Target, a bacterial GNAT family N-acetyltransferase: MSECPTLETDRLHLRPFVDDDVEAYFALYDTPEVRRSLHVADSFSRDDAWAHLALWRGQWALRGTGQWALERRDTGAFIGRAGSHLPERAGWPGLEIGWTLHPDHWGHGYATEAGRAAVDWCFANHDVDELVSVILPENTASQAVARRLGFVLSEERTLPHFPQQPHGIWRLTRPATSDDPSAFGQ

Starting design, a 65-residue minibinder: MNLNALNLEEVQELLEWAETEGTVEAYGAKYATPLNPKLIEPELEGFIEDLEDIEEILKEQEARQ

Here is the predicted structure of the unmutated complex.
């Protein structure tokens, strides 16, 4: 069984979700700004929040990749989640990188910092040629993060799971490095 | 701050403020979350970078209309 690793950035711990995160996770998704950005139903409950924690733990255990709880290094405060998502949804475009922060922490570079760590980890630990991010057209804040991470808007597509509105499909190709076999022969 | 509620003019006003009046101290007093003072400058950097990217997105959206 794969376990969620702990990562550190300049300002954040990226850590496994734990049972005590339920309250803060619920508070994150009980926020109108977050609900609107992700099409989260108004009926989102504390039980739904707990189900998300179980899903993230289960994805790590079964698939070796998933979401991290984001915690500030200086205060220990939970501020959101970031990481990968690979759901069993029809037409899903690939291994997704996503992030969601409480609005009190938007606009300070935390999403980009967490997203960079998640991207780097996924490329280092998974044999994929690209990552995707699925972002609503009106979610300009997340599009800005995606651009800063190097994602490029590939298309807008109506996904079967979200039939009411198209989403932008943002793609990031694995960069060439000196450790990359394709670059090594140069 | 709800970055998804900003229109192009509001984004441009914030960027102009950051370029002209927004010292690290002024940013910390006005826009920073309650944070360790050592983190104010990185947060200001992230603030500017996010707004610059949002501005470009909003300009592109306006040009398509």
């Amino acid at each position: 069984m794969s376990e969620c690793p702990t990562l550190e950035t300049d300002r954040l711990h990226l850590r496994p979700f734990v049972d005590d995160d339920v309250e803060a996770y619920f508070a994150l998704y009980d926020t109108p700004e977050v609900r609107r950005s992700l099409h989260v139903a108004d009926s989102f409950s504390r039980d739904d929040a707990w189900a998300h924690l179980a899903l993230w733990r289960g994805q790590w255990a079964l698939r070796g990749t998933g979401q991290w709880a984001l915690e500030r290094r200086d205060t220990g405060a939970f501020i959101g989640r970031a990481g990968s998502h690979l759901p069993e949804r029809a037409g899903w475009p690939g291994l997704e990188i996503g992030w969601t922060l409480h609005p009190d922490h938007w606009g300070h570079g935390y999403a980009t910092e967490a997203g960079r760590a998640a991207v780097d980890w996924c490329f280092a630990n998974h044999d994929v040629d690209e990552l995707v991010s699925v972002i609503l057209p009106e979610n300009t804040a997340s599009q800005a993060v995606a651009r800063r991470l190097g994602f490029v808007l590939s298309e807008e597509r109506t996904l079967p799971h979200f039939p009411q509105q198209p989403h932008g499909i943002w793609r990031l190709t694995r960069p060439a490095t000196s450790d990359d076999p394709s670059a090594f022969g140069q | 701050m709800n970055l998804n509620a900003l229109n192009l003019e509001e984004v441009q006003e914030l960027l102009e403020w950051a370029e002209t009046e927004g010292t690290v101290e002024a940013y910390g007093a006005k826009y920073a979350t309650p944070l360790n003072p050592k983190l104010i400058e990185p947060e200001l950097e992230g603030f500017i970078e996010d707004l610059e990217d949002i501005e470009e997105i909003l300009k592109e959206q306006e040009a398509r209309q």

The site includes the target loop around W106, G107 and H108, flanked by R11, R72 and D74, and a target helix bearing T140 to R148. The binder meets it mainly with its third helix and N-terminal loop. All structures and binding outcomes here are predictions, not measurements.

## Variant 1

Problem: Binder P42 packs against target R11, while D50 grazes the G107 loop and Q61 grazes target P137 and T140. What does P42->E/D50->T/Q61->R do?

Solution: The modelled interface improves, and this becomes the parent sequence. T50 packs against target G107, and R61 hydrogen-bonds to target T140, Q143 and the P137 backbone. These gains may outweigh placing E42 near negatively charged target D10 and losing bonds from binder N4 to T140 and E49 to R148. No single change can be credited.

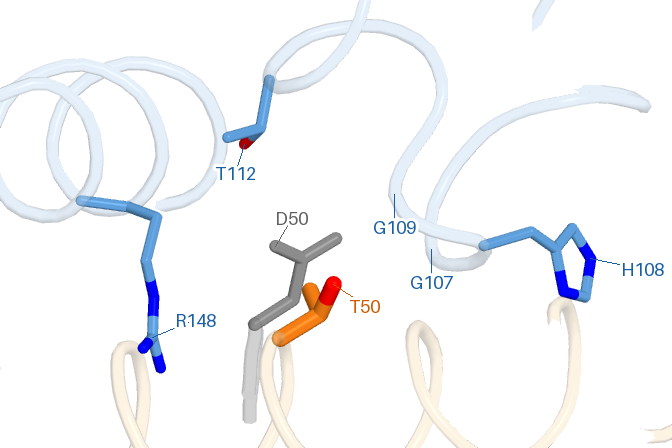
D50->T by target G107, H108 and G109, with the old side chain gray, the new one orange and target residues blue. These views use one predicted model apiece and draw its polar contacts as dashes; the text follows the consensus of the predictions, so the two can differ.

## Variant 2

Problem: Binder N2 rests against target E33, F47 shares a backbone hydrogen bond with target G107, and E60 forms a salt bridge with target R147. How does N2->Y/F47->N/E60->D fare?

Solution: Predicted binding is greatly reduced, and no reliable complex emerges. The shorter aspartate might fall short of R147, but any of the changes could be responsible.

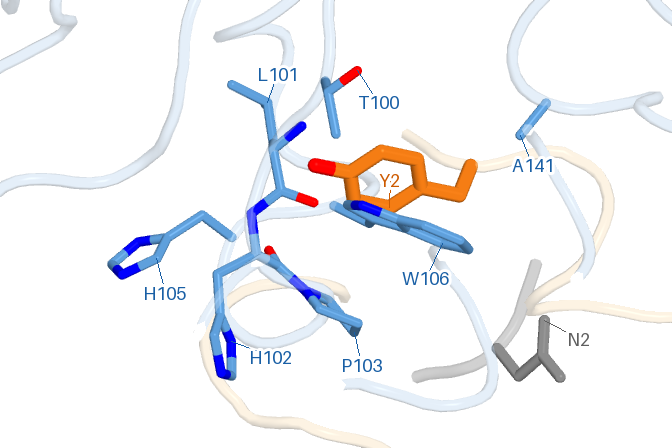
N2->Y overlaid on the earlier pose, near target P103, H105 and W106.

## Variant 3

Problem: Binder L3 packs against target W106 and A141, E43 engages target R72, H108 and Y110, and F47 bonds to the target backbone. What follows from L3->A/E43->W/F47->H?

Solution: The modelled interface deteriorates sharply, leaving the binder's placement uncertain. Lost hydrophobic packing and lost charge pairing are both plausible causes.

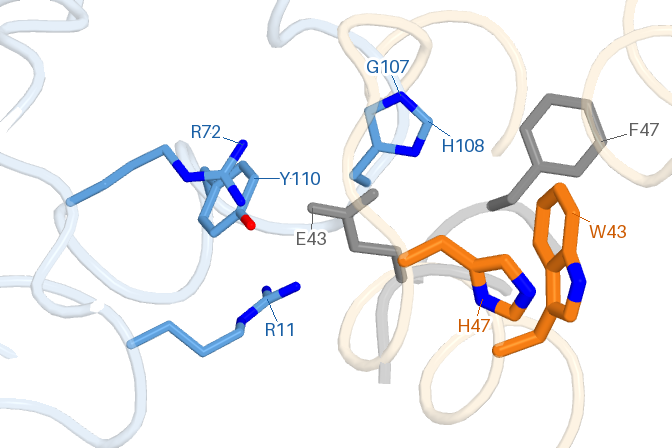
E43->W/F47->H overlaid on the earlier pose, with target R72, G107, H108 and Y110.

## Variant 4

Problem: Binder L39, early in the third helix, lies against target R11 and D74. Does L39->I matter?

Solution: Predicted binding is improved, and I39 joins the parent sequence. It only brushes target R72, D74 and Y110, while binder E49 regains its backbone hydrogen bond to target R148. The local contacts do not explain the gain.

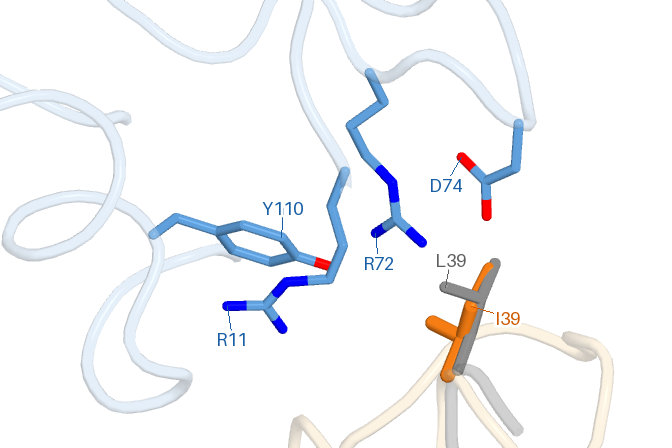
L39->I among target R11, R72, D74 and Y110.

## Variant 5

Problem: Binder M1 skims target P103 and W106, E42 leans on target R11, and E43 forms a salt bridge with target R72 and a hydrogen bond with Y110. What about M1->V/E42->Q/E43->Y?

Solution: This variant is predicted to bind far more weakly, with no dependable pose. Removing two negative charges beside target arginines may contribute.

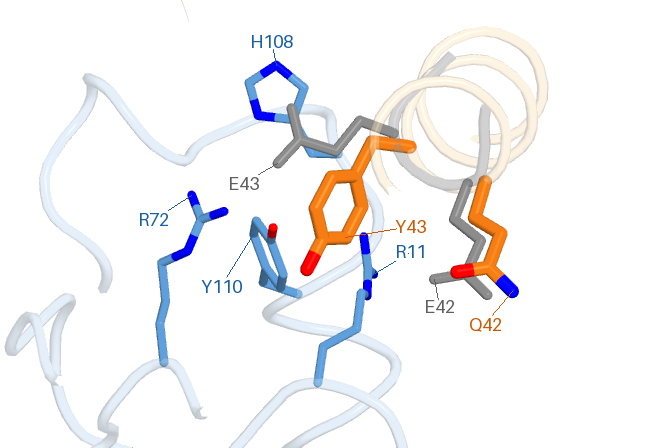
E42->Q/E43->Y overlaid on the earlier pose, beside target R11, R72, H108 and Y110.

## Variant 6

Problem: Binder G46, in the third helix, lightly touches target G107, H108 and G109. What is the effect of G46->S?

Solution: The modelled interface deteriorates. Serine packs against target H108, but binder E43 loses its packing with target Y110, and R61 its hydrogen bond to target Q143. Even a small side chain here may nudge the helix out of place.

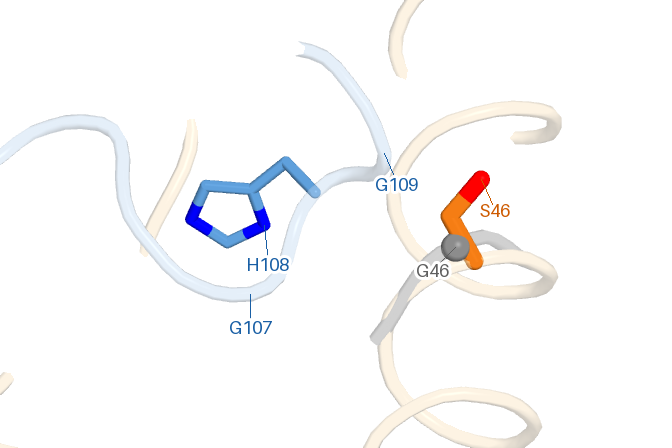
G46->S beside target G107, H108 and G109.

## Variant 7

Problem: Binder F47 holds target G107 through a bond between backbones. What happens with F47->V?

Solution: Predicted binding is greatly reduced, and the binder cannot be placed with confidence. Valine has the same backbone groups, so that bond alone is no explanation. The ring may support the local fold, or beta-branched valine may suit the helix poorly.

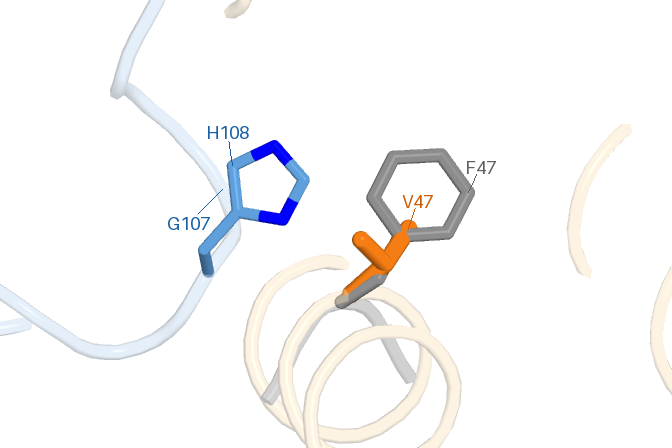
F47->V next to target G107 and H108.

## Variant 8

Problem: Binder L3, in the N-terminal loop, nestles against target W106 and A141. How does the isomer swap L3->I fare?

Solution: The variant is predicted to bind much more weakly and has no reliable pose. Both residues are hydrophobic, which suggests that shape matters: isoleucine branches closer to the backbone.

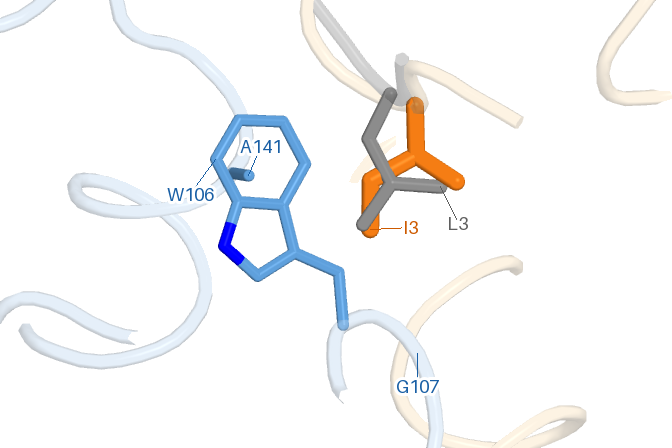
L3->I with target W106, G107 and A141.

## Variant 9

Problem: Binder M1 skims target P103 and W106, F47 bonds to target G107, and R61 to target P137, T140 and Q143. What does M1->I/F47->W/R61->K bring?

Solution: The modelled interface deteriorates severely, and no trustworthy arrangement remains. Each change keeps its broad chemical class, but tryptophan may be too bulky at position 47. Its effect is not isolated here.

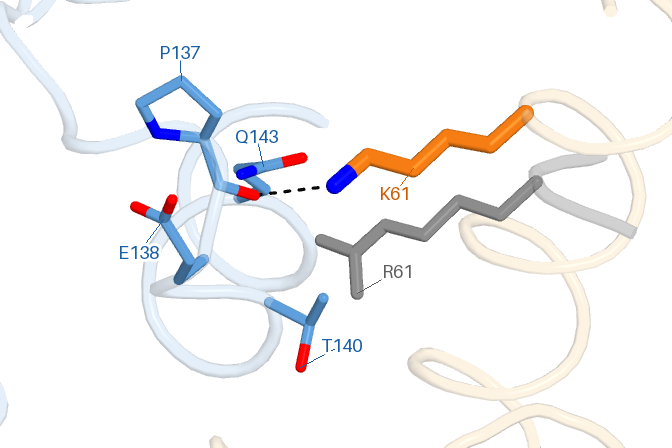
R61->K near target P137, E138, T140 and Q143.

## Variant 10

Problem: Binder Y31, in the second helix, grazes target H108, loop residue L35 has no lasting target contact, and R61 bonds to target P137, T140 and Q143. What comes of Y31->F/L35->K/R61->E?

Solution: Predicted binding is essentially unchanged, and the parent sequence stays. F31 packs against H108, while E61 makes no stable contact. Either the arginine's hydrogen bonds are dispensable or the other changes offset their loss.

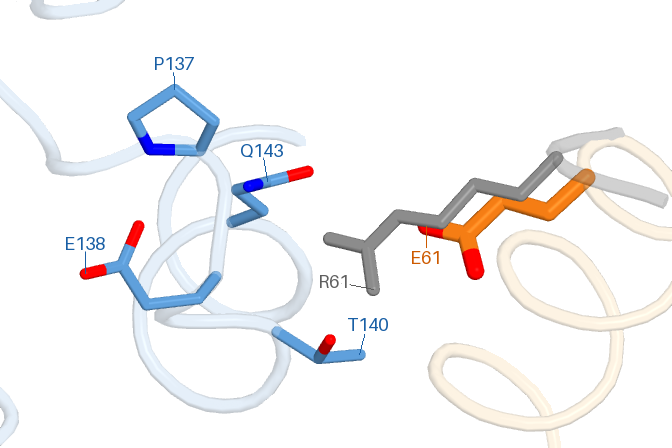
R61->E near target P137, E138, T140 and Q143.

## Variant 11

Problem: Binder E43 pairs with target R72, packs against H108 and Y110, and hydrogen-bonds to Y110. What does E43->D do?

Solution: Predicted binding is sharply reduced, with the pose unresolved. Aspartate keeps the charge but is one carbon shorter, so it probably cannot reach the same partners.

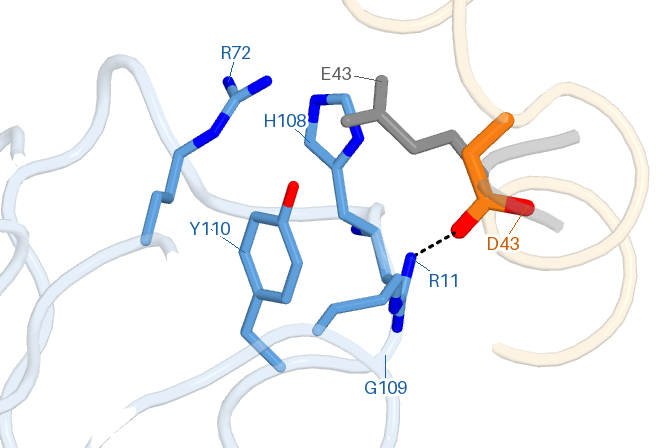
E43->D among target R11, R72, H108 and Y110.

## Variant 12

Problem: F47->Y adds a hydroxyl to the binder residue whose backbone bonds to target G107. How does the interface respond?

Solution: The modelled interface deteriorates greatly, yielding no convincing complex. An aromatic ring is apparently not enough, and the added size or polarity may disturb packing around it.

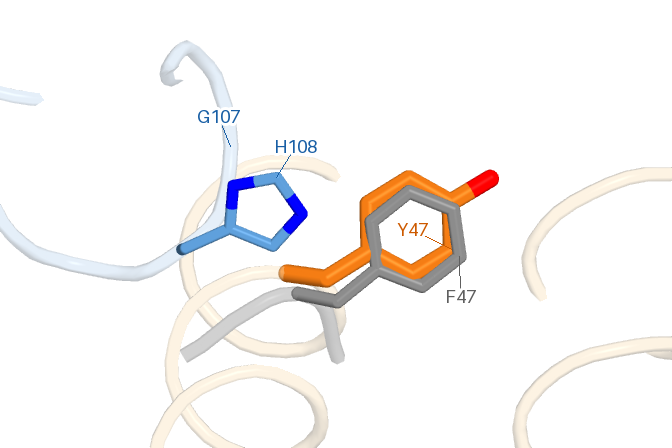
F47->Y overlaid on the earlier pose, by target G107 and H108.

## Variant 13

Problem: Binder E43 touches the rings of target H108 and Y110 as well as charged R72. What is the result of E43->Y alone?

Solution: The design is predicted to bind far more weakly, and its position is uncertain. Tyrosine is bulkier and cannot form the salt bridge. Together with variant 11, this suggests that both charge and length matter.

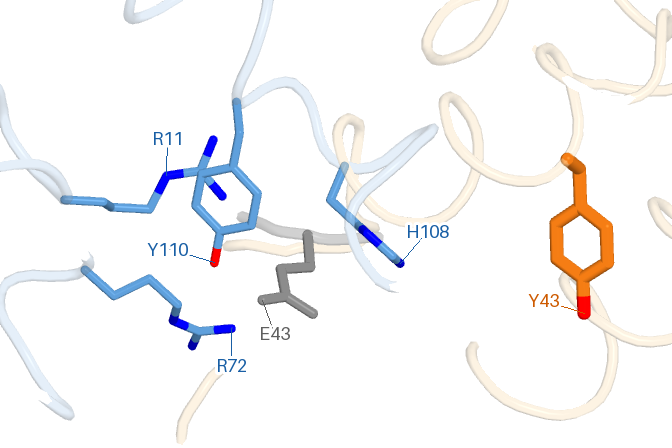
E43->Y overlaid on the earlier pose, with target R72, H108 and Y110.

## Variant 14

Problem: Binder P34 sits in the loop before the third helix and has no persistent target contact. Does P34->T make a difference?

Solution: Predicted binding is greatly improved, and T34 enters the parent sequence. It only grazes target R72 and D74, but neighbouring binder T33 now hydrogen-bonds to R72 and packs against target H108. Removing proline's rigid ring probably lets the loop settle against the target.

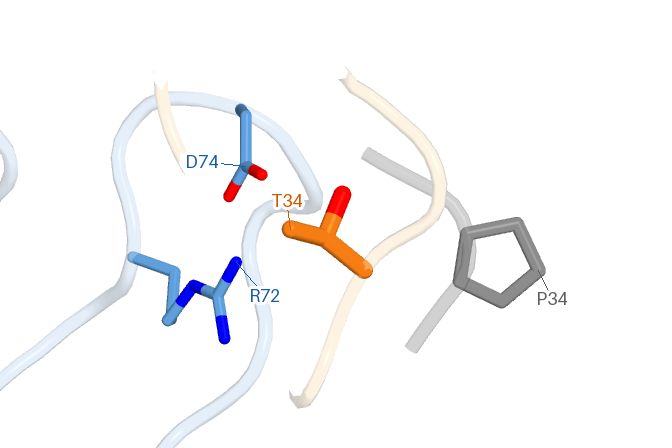
P34->T near target R72 and D74.

## Variant 15

Problem: Binder L44, in the third helix, makes no lasting contact with the target. Does L44->R make a difference?

Solution: Predicted binding is greatly reduced, and no reliable pose is found. Target contacts do not explain this. Leucine may help hold the binder's core together, where a charge would be costly.

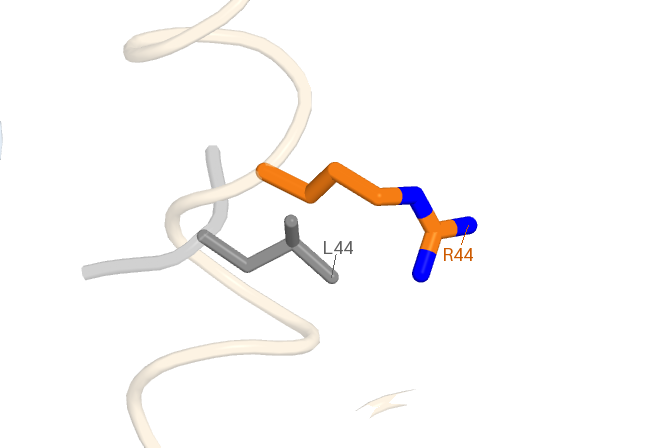
L44->R, with no target residue close enough to draw.

## Variant 16

Problem: Binder E43 now contacts target H108 and Y110, F47 bonds to target G107, and R61 to target P137, T140 and Q143. How does E43->Q/F47->Y/R61->L fare?

Solution: The modelled interface deteriorates sharply, with no clear placement. F47->Y did as much alone in an earlier parent sequence, so little can be inferred about the other changes.

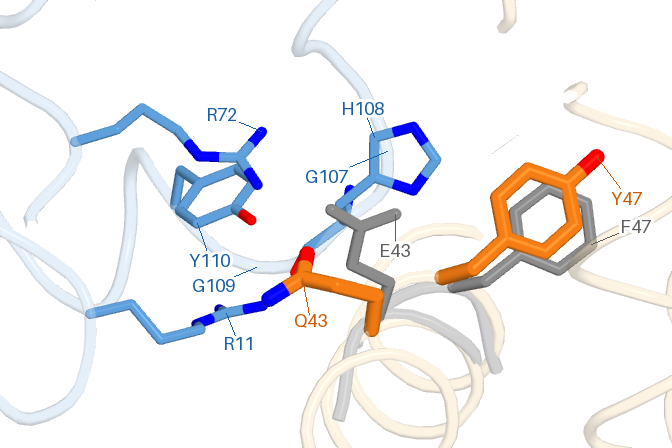
E43->Q/F47->Y overlaid on the earlier pose, near target R72, G107, H108 and Y110.

## Variant 17

Problem: Binder E42 packs against target R11 and lies near the like charge of target D10. What does E42->Y do?

Solution: Predicted binding is about the same, so the parent sequence keeps E42. Tyrosine hydrogen-bonds to D10 and packs against both D10 and R11. These contacts bring no clear gain, suggesting that this spot contributes little.

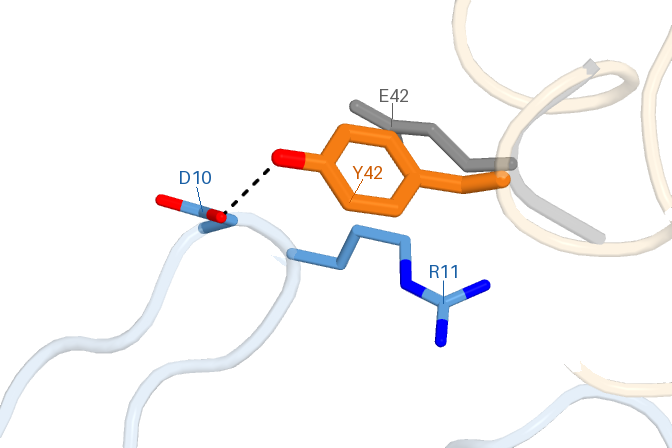
E42->Y beside target D10 and R11.

## Variant 18

Problem: Binder Q12, in the first helix, has no stable target contact, while E42 rests on target R11 and T50 on target G107. What follows from Q12->E/E42->P/T50->D, which restores two starting residues?

Solution: The variant is predicted to bind more weakly. D50 hydrogen-bonds to the backbone of target H108 and G109, and binder M1 and L3 gain contacts. However, binder Y27 stops packing against H108, and the backbone bonds from F47 to target G107 and E49 to target R148 disappear. Proline or aspartate may shift the helix, though their effects cannot be separated.

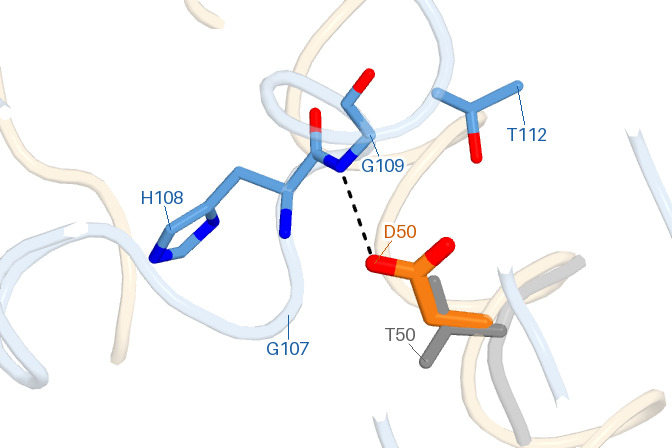
T50->D by target G107, H108, G109 and T112.

## What this target wants

The best design is variant 14, which carries P34->T/L39->I/P42->E/D50->T/Q61->R. It has a confidently modelled interface and is predicted to bind far more tightly than the start.

Final sequence: MNLNALNLEEVQELLEWAETEGTVEAYGAKYATTLNPKIIEEELEGFIETLEDIEEILKEREARQ

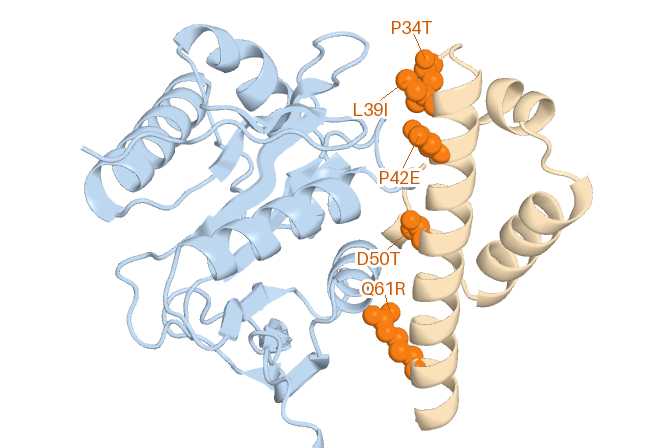
The final complex, with the target pale blue, the binder pale orange and side chains that differ from the start as orange spheres.

The predictions favor a close fit around target W106 to Y110. On the binder, that means leucine at 3 against target W106 and A141, glutamate at 43 reaching target H108 and Y110, glycine at 46 and phenylalanine at 47. They also favor threonine over proline at 34, isoleucine at 39 and leucine over arginine at 44. Threonine at 50 is supported only in combination with other changes.

Along the target helix, binder I54 and I57 supply hydrophobic packing, while acidic D53, E56 and E60 pair with target R147 or R148. Binder N4 hydrogen-bonds to target S37, N139 and the start of that helix. No variant tests these positions.

Binder positions 42 and 61 appear more tolerant. What the predictions disfavor is disturbing binder L3, E43, G46 or F47, even with a close chemical relative.